# An antibody Fv against a bacterial thermonuclease family protein

A glutamate near the end of a helix marked this site on the target, a bacterial thermonuclease family protein. A second glutamate followed it, then a loop, with another helix nearby. All structures and outcomes here were computed rather than measured, and each effect came from comparing how well predicted interfaces scored.

Target sequence: MSSTAPSNSENDLYTYKAKITSVYDGDTVTANVDLGFKTWAHGEKIRLYRINTPEVRGVERPQGLISRDWLREKLMDKEVLIRTVRDKKGKYGRYLAEIFLDGVNINEQLVEEGLAEYKEY

Starting Fv: VH: EVKLVESGGGLVKPGGSLKLSCAASGFTFSNYGMSWVRQSPEKRLEWVAEVGFIGDRQYYPDTVTGRFTISRDNAKNILYLEMSSLRSEDTAMYYCTRTSQLKILVKVFDYWGQGTLVTVSA VL: DILLTQSPASLSASVGETVTITCRASENALFAIAWYQQKQGKSPQLLVYNVDELFEGVPSRFSGSGSDTQFSLKINTLQPEDFGTYYCQHYFLRKYTFGGGTKLEIK

Backbone model:
Amino acid sequence: MSSTAPSNSENDLYTYKAKITSVYDGDTVTANVDLGFKTWAHGEKIRLYRINTPEVRGVERPQGLISRDWLREKLMDKEVLIRTVRDKKGKYGRYLAEIFLDGVNINEQLVEEGLAEYKEY
Amino acid sequence: EVKLVESGGGLVKPGGSLKLSCAASGFTFSNYGMSWVRQSPEKRLEWVAEVGFIGDRQYYPDTVTGRFTISRDNAKNILYLEMSSLRSEDTAMYYCTRTSQLKILVKVFDYWGQGTLVTVSA
Amino acid sequence: DILLTQSPASLSASVGETVTITCRASENALFAIAWYQQKQGKSPQLLVYNVDELFEGVPSRFSGSGSDTQFSLKINTLQPEDFGTYYCQHYFLRKYTFGGGTKLEIK
């Protein structure tokens, strides 16, 4: 089992339902995030926490497109759970998050498939 | 030093079952995917199962799907392969292998055991 | 699924010669080609990964090359311990494919 239900010690207040609306590359997506009380944050940019995928530009483009296309096939238009790190945007305007589809941690699955590598820190 | 030691091979009748084991040492077992690769009498190599490093994801080719089950015990550093509904074409040397991602999109079998022979014959 | 066709199926060569073994992929294999050596009575051993990178401990007389669908393993200055069977391998999205092998006989 790749993860368990969140607890208070794991910042349960930072877990949201979301619908993935676009995939820019293998570690960056856009989602509409359900904040509850009939309130949604539309168009939020999400960076997949703790992993790195090849760039979709430049010399890495062939590999980058492979990781991106896998993630698109996996997540596009799907309802997911997003668990953010500290629930704030970094300096590039993106939330850092883990994405769960049907209980499966997609950040970890990307690494296990050989499509990403862990990012130190 | 990385060491993989298979056991559990033998002679079995068609339709029978067999469970292979692989004892692993010399590396942090839970950091690596593990695979079984078999070699036919004609010397062809075929990947037949992989389990991810956590143990909750398993992958199989169509040739064995539904008949073979790979699993791992990370506490004991043991990899398993349960084989059922065995057929004559499953006769092969079965190798325990460590599956390594050496680069993104580059996965290989970097260490192999000596193999255990499975013979499926009437 | 990608298919790997190795040629030649078998090859005889003398010690000191240079030989080249090929692996043809049915579609673009990018960087995911590896080569294994299997000596008689032994398990396969990884030689080359990522097309042209030598695995640890592999002598520099081995080299890999290629791109797209055409890949080669070159063995310079053959030694007696180099005879055996060589396999190429490809990985893509949870699928591993091996070539049919090339048997190298020294003589």

Binder residues are labelled HC (heavy chain) or LC (light chain), and unlabelled residues belong to the target. Numbering runs sequentially along each chain rather than following an antibody scheme. Each round began from the parent, the best design up to that point.

In the starting model, the marking glutamate, Glu112, faced CDR-H2, while Glu113 met both chains. CDR-H3 lay along the loop from Gly114 to Glu117 and shared the helix bearing Gln63 and Ile66 with the light chain.

## Around the two glutamates

Round 1 combined HC p.Asp56Leu with LC p.Tyr91Trp and was predicted to be neutral. HC Asp56, in CDR-H2, had placed a negative charge near Glu112, whereas the leucine only grazed Val104. In CDR-L3, the tryptophan traded a hydrogen bond to the Glu113 backbone for packing against Gly114. Gains and losses may have cancelled, and the parent stayed.

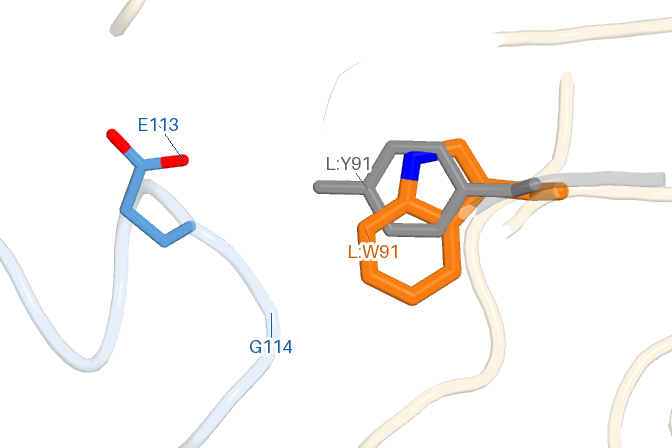
LC p.Tyr91Trp near Glu113 and Gly114, with the old side chain gray, the new one orange and target residues blue. Only one of the repeated predictions is pictured each time, with dashes for its possible hydrogen bonds; the description keeps to bonds found in a majority of the models.

In round 2, LC p.Tyr91Arg and LC p.Leu93Gly were computed to be strongly unfavorable. The parent's hydrogen bond from LC Tyr91 to Glu113 and its packing of LC Leu93 on Leu115 gave way to a complex that could not be modelled reliably. Glycine removes a hydrophobic side chain and loosens a loop, while arginine brings a charge that needs a partner. Either could have been responsible.

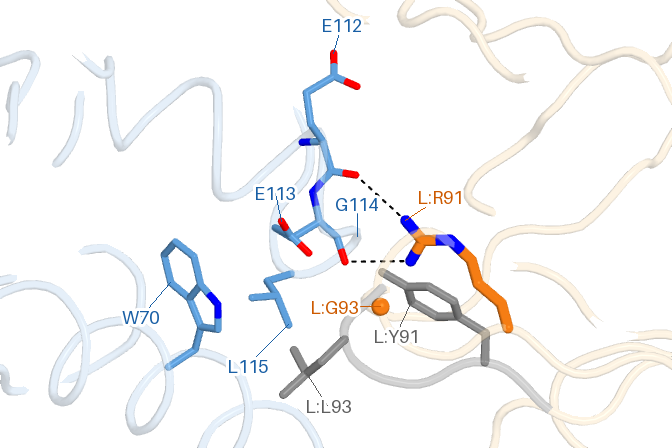
LC p.Tyr91Arg and LC p.Leu93Gly with Trp70 and the stretch from Glu112 to Leu115.

## CDR-H3 and the neighbouring loops

Round 3, HC p.Gly52Tyr with HC p.Leu105Val, was predicted to destabilize the complex severely. HC Gly52, in CDR-H2, had only brushed Glu112. HC Leu105, in CDR-H3, had rested against Gln63 and Ile66 and made a backbone-to-backbone hydrogen bond with Gly114. The variant had no dependable placement, so a valine too short for the helix or a tyrosine too large for its space remained conjectures.

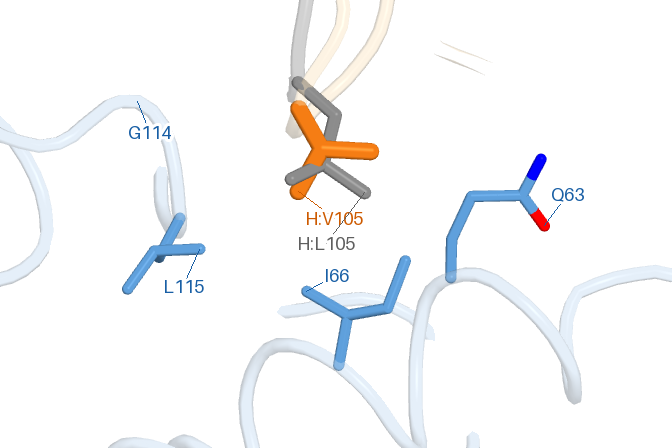
HC p.Leu105Val with Gln63, Ile66, Gly114 and Leu115.

HC p.Leu105Tyr and LC p.Arg94Tyr, in round 4, were predicted to be highly deleterious. They replaced both the leucine against the helix and a CDR-L3 arginine that formed a salt bridge with Glu113. Tyrosine offers neither leucine's shape nor arginine's charge, but the model was too uncertain to show which difference mattered.

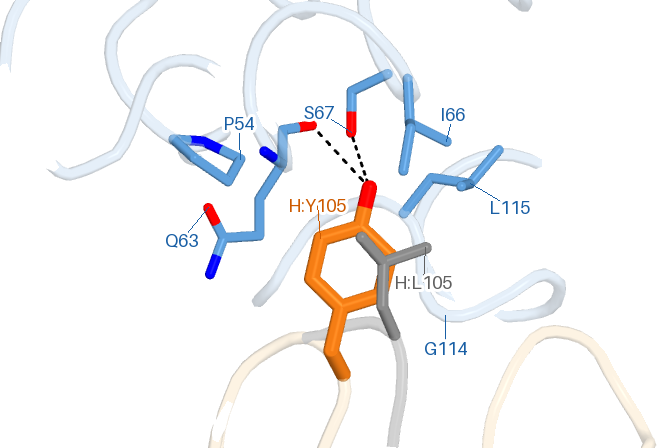
HC p.Leu105Tyr among Pro54, Gln63, Ile66, Ser67, Gly114 and Leu115.

Round 5 paired HC p.Phe53Lys with LC p.Leu30Ser, a combination predicted to be harmless, though no improvement. HC Phe53 had packed on Glu112 and hydrogen-bonded to it through its backbone; the lysine lay against Tyr118 instead. In CDR-L1, the serine gave up the leucine's contact with Ile66. Neither original side chain seemed essential, and the parent was retained.

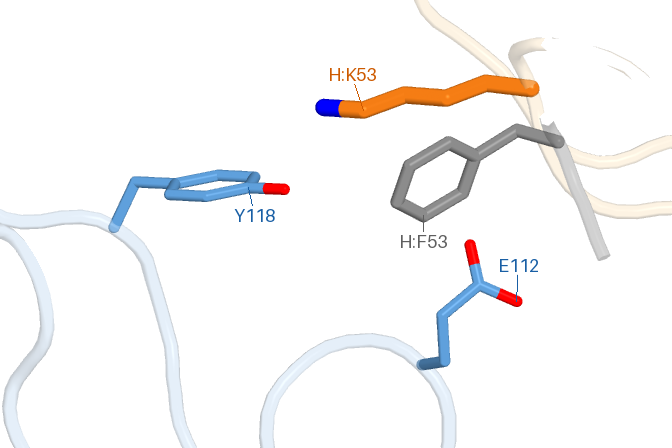
HC p.Phe53Lys with Glu112 and Tyr118.

In round 6, HC p.Ile104Tyr and HC p.Leu105Trp were predicted to diminish binding. HC Ile104 had nestled against Pro54, Leu115, Ala116 and Glu117. The tyrosine lost Leu115 but reached Asn52, Thr53 and Glu60, hydrogen-bonding to the last. The tryptophan kept the leucine's contacts and added Pro54 and Leu115. Elsewhere, HC Arg57 came near the like-charged Lys74. The broader contact did not explain the decline, although the large rings may have shifted the fit.

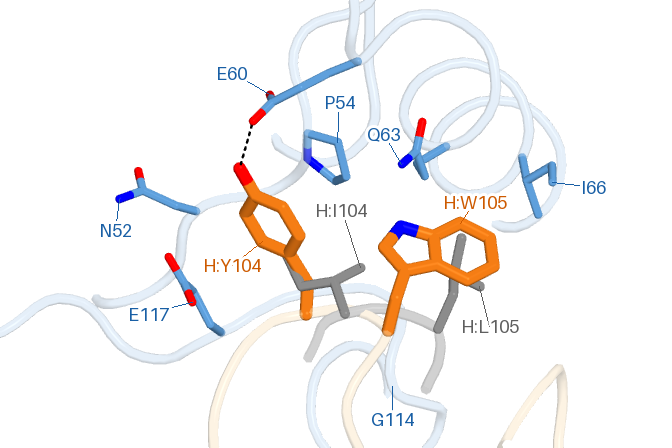
HC p.Ile104Tyr and HC p.Leu105Trp with Asn52, Pro54, Glu60, Gln63, Ile66, Gly114 and Glu117.

Round 7 brought HC p.Ile54Asn and HC p.Ile104Leu, which were predicted to be very harmful. HC Ile54 had lightly touched Glu108 and Glu112, and no trustworthy arrangement emerged after the substitutions. Leucine matches isoleucine in size but branches farther from the backbone, so it may have fitted differently beside Pro54. The polar asparagine in CDR-H2 was an equally possible cause.

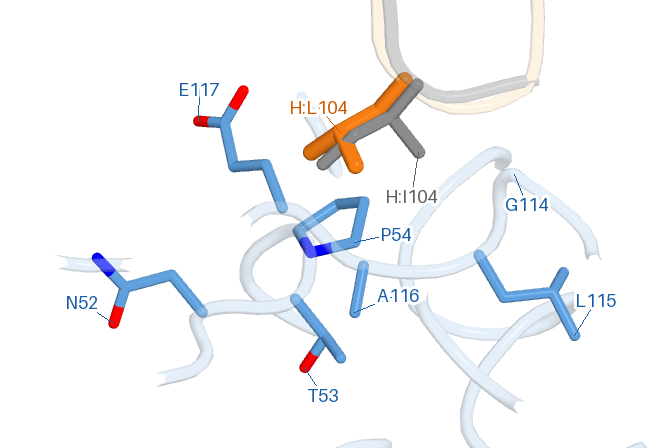
HC p.Ile104Leu with Asn52 to Pro54 and Gly114 to Glu117.

With HC p.Ile104Trp and LC p.Leu93Phe, round 8 was computed to be markedly unfavorable. Both original side chains had packed on Leu115, and their aromatic replacements left the binder's position unresolved. Crowding around Leu115 was plausible, but could not be assigned to either ring. None of these variants displaced the starting design.

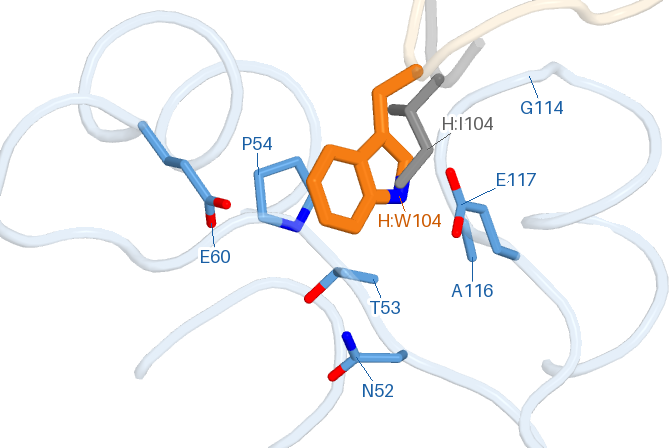
HC p.Ile104Trp with Asn52, Thr53, Pro54, Glu60, Gly114, Ala116 and Glu117.

## The helix end at Glu112

Round 9, HC p.Gly52Pro with LC p.Tyr91Leu, was predicted to be neutral and was not carried forward. The proline skimmed Glu112 much as the glycine had. The leucine lost the hydrogen bond to Glu113, while LC Arg94 gained one to the Glu112 backbone, and HC Ile54 and LC Phe31 gained packing on Glu112 and Ile66, respectively. As in round 1, the bond from LC Tyr91 appeared dispensable.

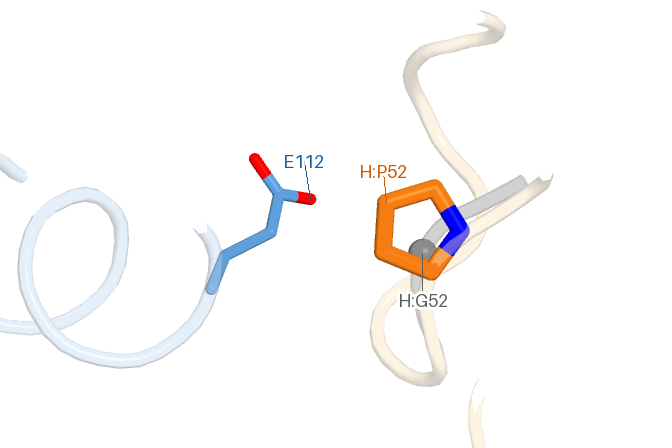
HC p.Gly52Pro beside Glu112.

HC p.Lys107Arg, alone in round 10, was predicted to be harmless without being helpful. Arginine preserved this CDR-H3 lysine's positive charge and its hydrogen bond to the Glu112 backbone. HC Ile54 gained packing and a backbone hydrogen bond to Glu112, and LC Arg94 bonded to the Glu112 backbone, yet the variant did not overtake the parent.

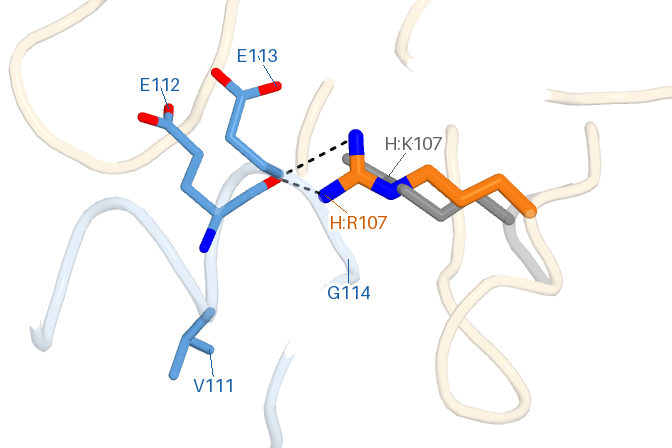
HC p.Lys107Arg with Val111, Glu112, Glu113 and Gly114.

HC p.Asp56Asn, in round 11, was predicted to boost binding. Asparagine kept the aspartate's approximate shape without its negative charge near Glu112, and made no lasting target contact. Relief of repulsion was the likely benefit, although leucine had also removed the charge in round 1 without a net gain; its shape or the accompanying substitution may have offset the effect. HC Ile54 again engaged Glu112, which had not sufficed in round 10. This variant became the parent.

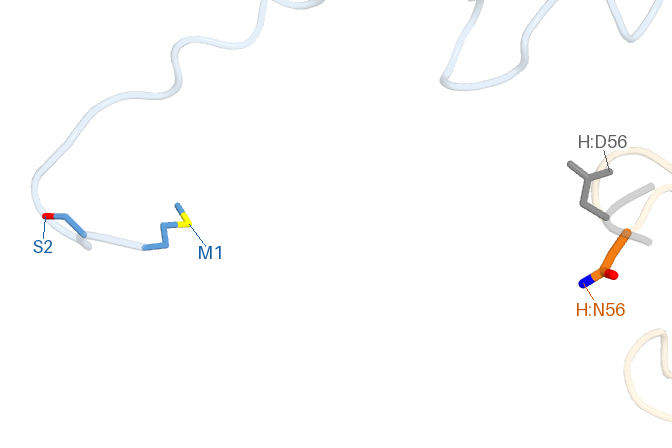
HC p.Asp56Asn with the target's Met1 and Ser2.

Round 12 added HC p.Gly55Phe and HC p.Arg57Thr, together predicted to be beneficial. Where glycine had made no consistent contact, the phenylalanine lay across Val104, Glu108, Gln109 and Glu112, and its backbone hydrogen-bonded to Glu112. Such polar helix residues have methylene groups on which a ring can rest. The threonine replaced the arginine's Gln109 packing and Glu112 salt bridge with a hydrogen bond to Glu112.

HC Ile54 also reached Val111, while HC Phe53 lost its packing on Glu112 and HC Gln101 its bond to Gly114. The new packing may have outweighed these losses, but neither substitution was tested alone. Both entered the parent.

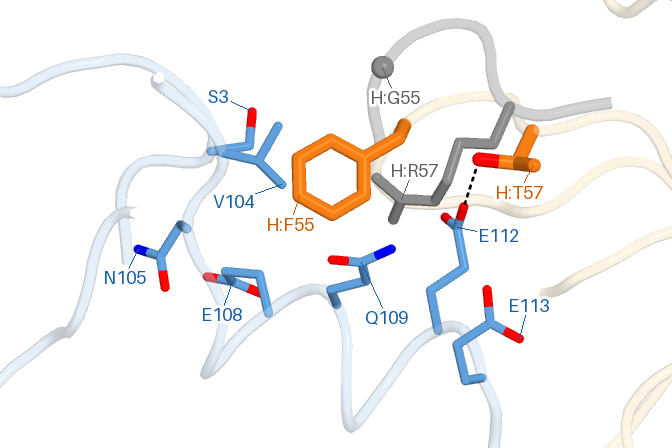
HC p.Gly55Phe and HC p.Arg57Thr with Ser3, Val104, Asn105, Glu108, Gln109, Glu112 and Glu113.

## Along the two helices

In round 13, LC p.Ala32Phe and LC p.Arg94Lys were predicted to be neutral. The CDR-L1 phenylalanine reached Ile66, which alanine had not. LC Arg94 by now made only glancing contact with Glu113, as did the lysine. Extra packing on Ile66 brought no evident reward, and the parent stood.

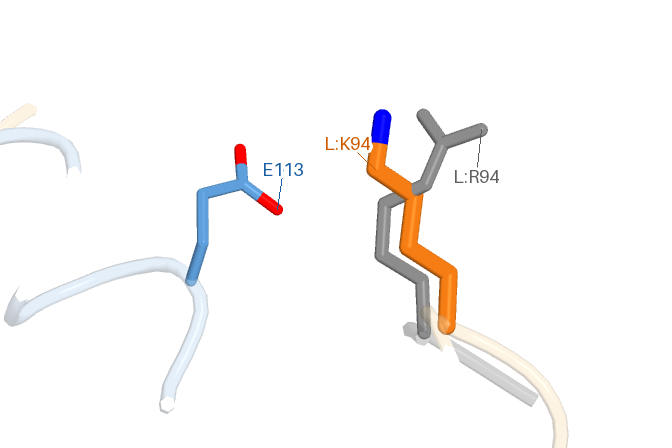
LC p.Arg94Lys beside Glu113.

Round 14 tested HC p.Phe55Trp alone, and it was computed to be unfavorable. The larger ring kept Val104, Glu108 and Glu112, including the backbone hydrogen bond, but exchanged Gln109 for Asn105. HC Ile54 gained packing on Tyr118 and HC Tyr59 on Glu113, to no net advantage. Phenylalanine probably matched this patch of helix better, and it was kept.

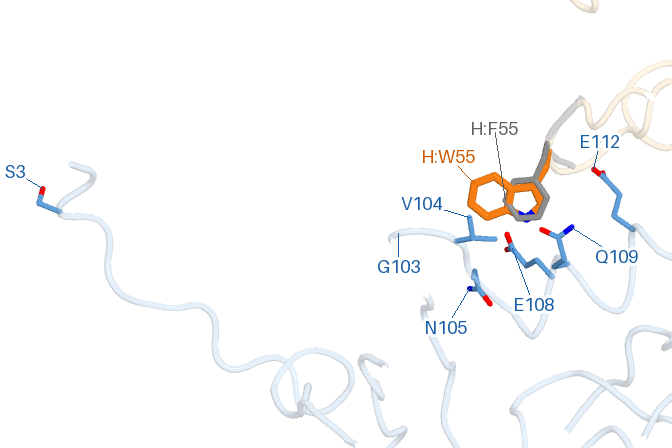
HC p.Phe55Trp with Ser3, Gly103, Val104, Asn105, Glu108, Gln109 and Glu112.

## CDR-H1, CDR-H3 and CDR-L3

HC p.Gly33Ala, in round 15, was predicted to be neutral. Neither residue at this CDR-H1 position held a contact with the target, so the added methyl group presumably had little to act on. The parent was unchanged.

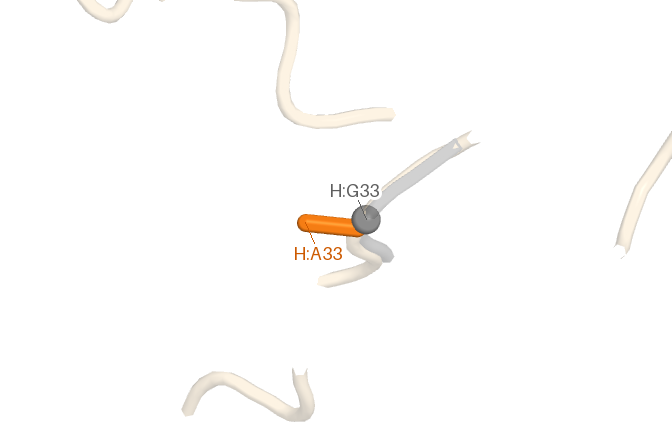
HC p.Gly33Ala, with no target residue close enough to be drawn.

Round 16 joined HC p.Lys107Thr to LC p.Arg94Lys and was predicted to stabilize the complex. The threonine withdrew from the target, giving up the hydrogen bond to the Glu112 backbone. LC Lys94 now made such a bond and packed on the previously grazed Glu113, which HC Tyr59 also packed against. Since the same lysine had brought no gain in round 13, shortening HC Lys107 may have opened space for it. Neither substitution was isolated, and both were carried forward.

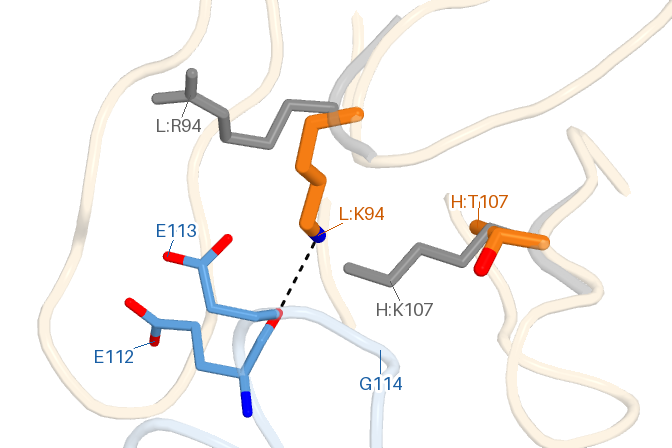
LC p.Arg94Lys and HC p.Lys107Thr with Glu112, Glu113 and Gly114.

## The whole interface

The round 16 design was the best overall. It carried HC p.Gly55Phe, HC p.Asp56Asn, HC p.Arg57Thr, HC p.Lys107Thr and LC p.Arg94Lys. Its interface was modelled with confidence, and it was predicted to bind far better than the starting Fv.

Final Fv: VH: EVKLVESGGGLVKPGGSLKLSCAASGFTFSNYGMSWVRQSPEKRLEWVAEVGFIFNTQYYPDTVTGRFTISRDNAKNILYLEMSSLRSEDTAMYYCTRTSQLKILVTVFDYWGQGTLVTVSA VL: DILLTQSPASLSASVGETVTITCRASENALFAIAWYQQKQGKSPQLLVYNVDELFEGVPSRFSGSGSDTQFSLKINTLQPEDFGTYYCQHYFLKKYTFGGGTKLEIK

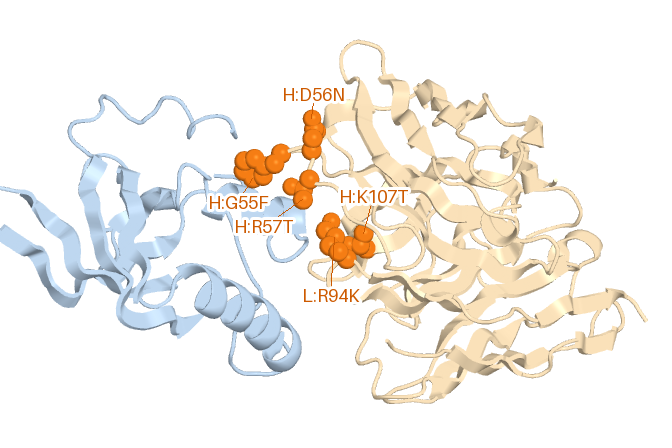
The whole final complex, with the target pale blue, the binder pale orange and side chains that differ from the start as orange spheres.

The predictions favored surrounding Glu112 with hydrogen bonds, from the backbone of HC Phe53, HC Ile54 and HC Phe55 and from the small, polar HC Thr57. Beside these, they preferred uncharged HC Asn56 to aspartate, and phenylalanine to tryptophan over Val104, Glu108 and Gln109. LC Lys94, paired with the short HC Thr107, served the Glu112 backbone and joined HC Tyr59 against Glu113.

They also favored keeping branched aliphatic side chains in CDR-H3: HC Ile104 against Pro54 and the Leu115 loop, and HC Leu105 against Gln63 and Ile66. HC Gln101 bonded to the Ala116 backbone, while LC Phe31 and LC Phe92 supplied aromatic packing on Ile66. Every variant that replaced HC Ile104, HC Leu105 or LC Leu93 fared worse, though always with a second substitution present. On these predictions, a designer should avoid disturbing those residues, returning an acid to HC position 56, or enlarging a ring merely to add contact.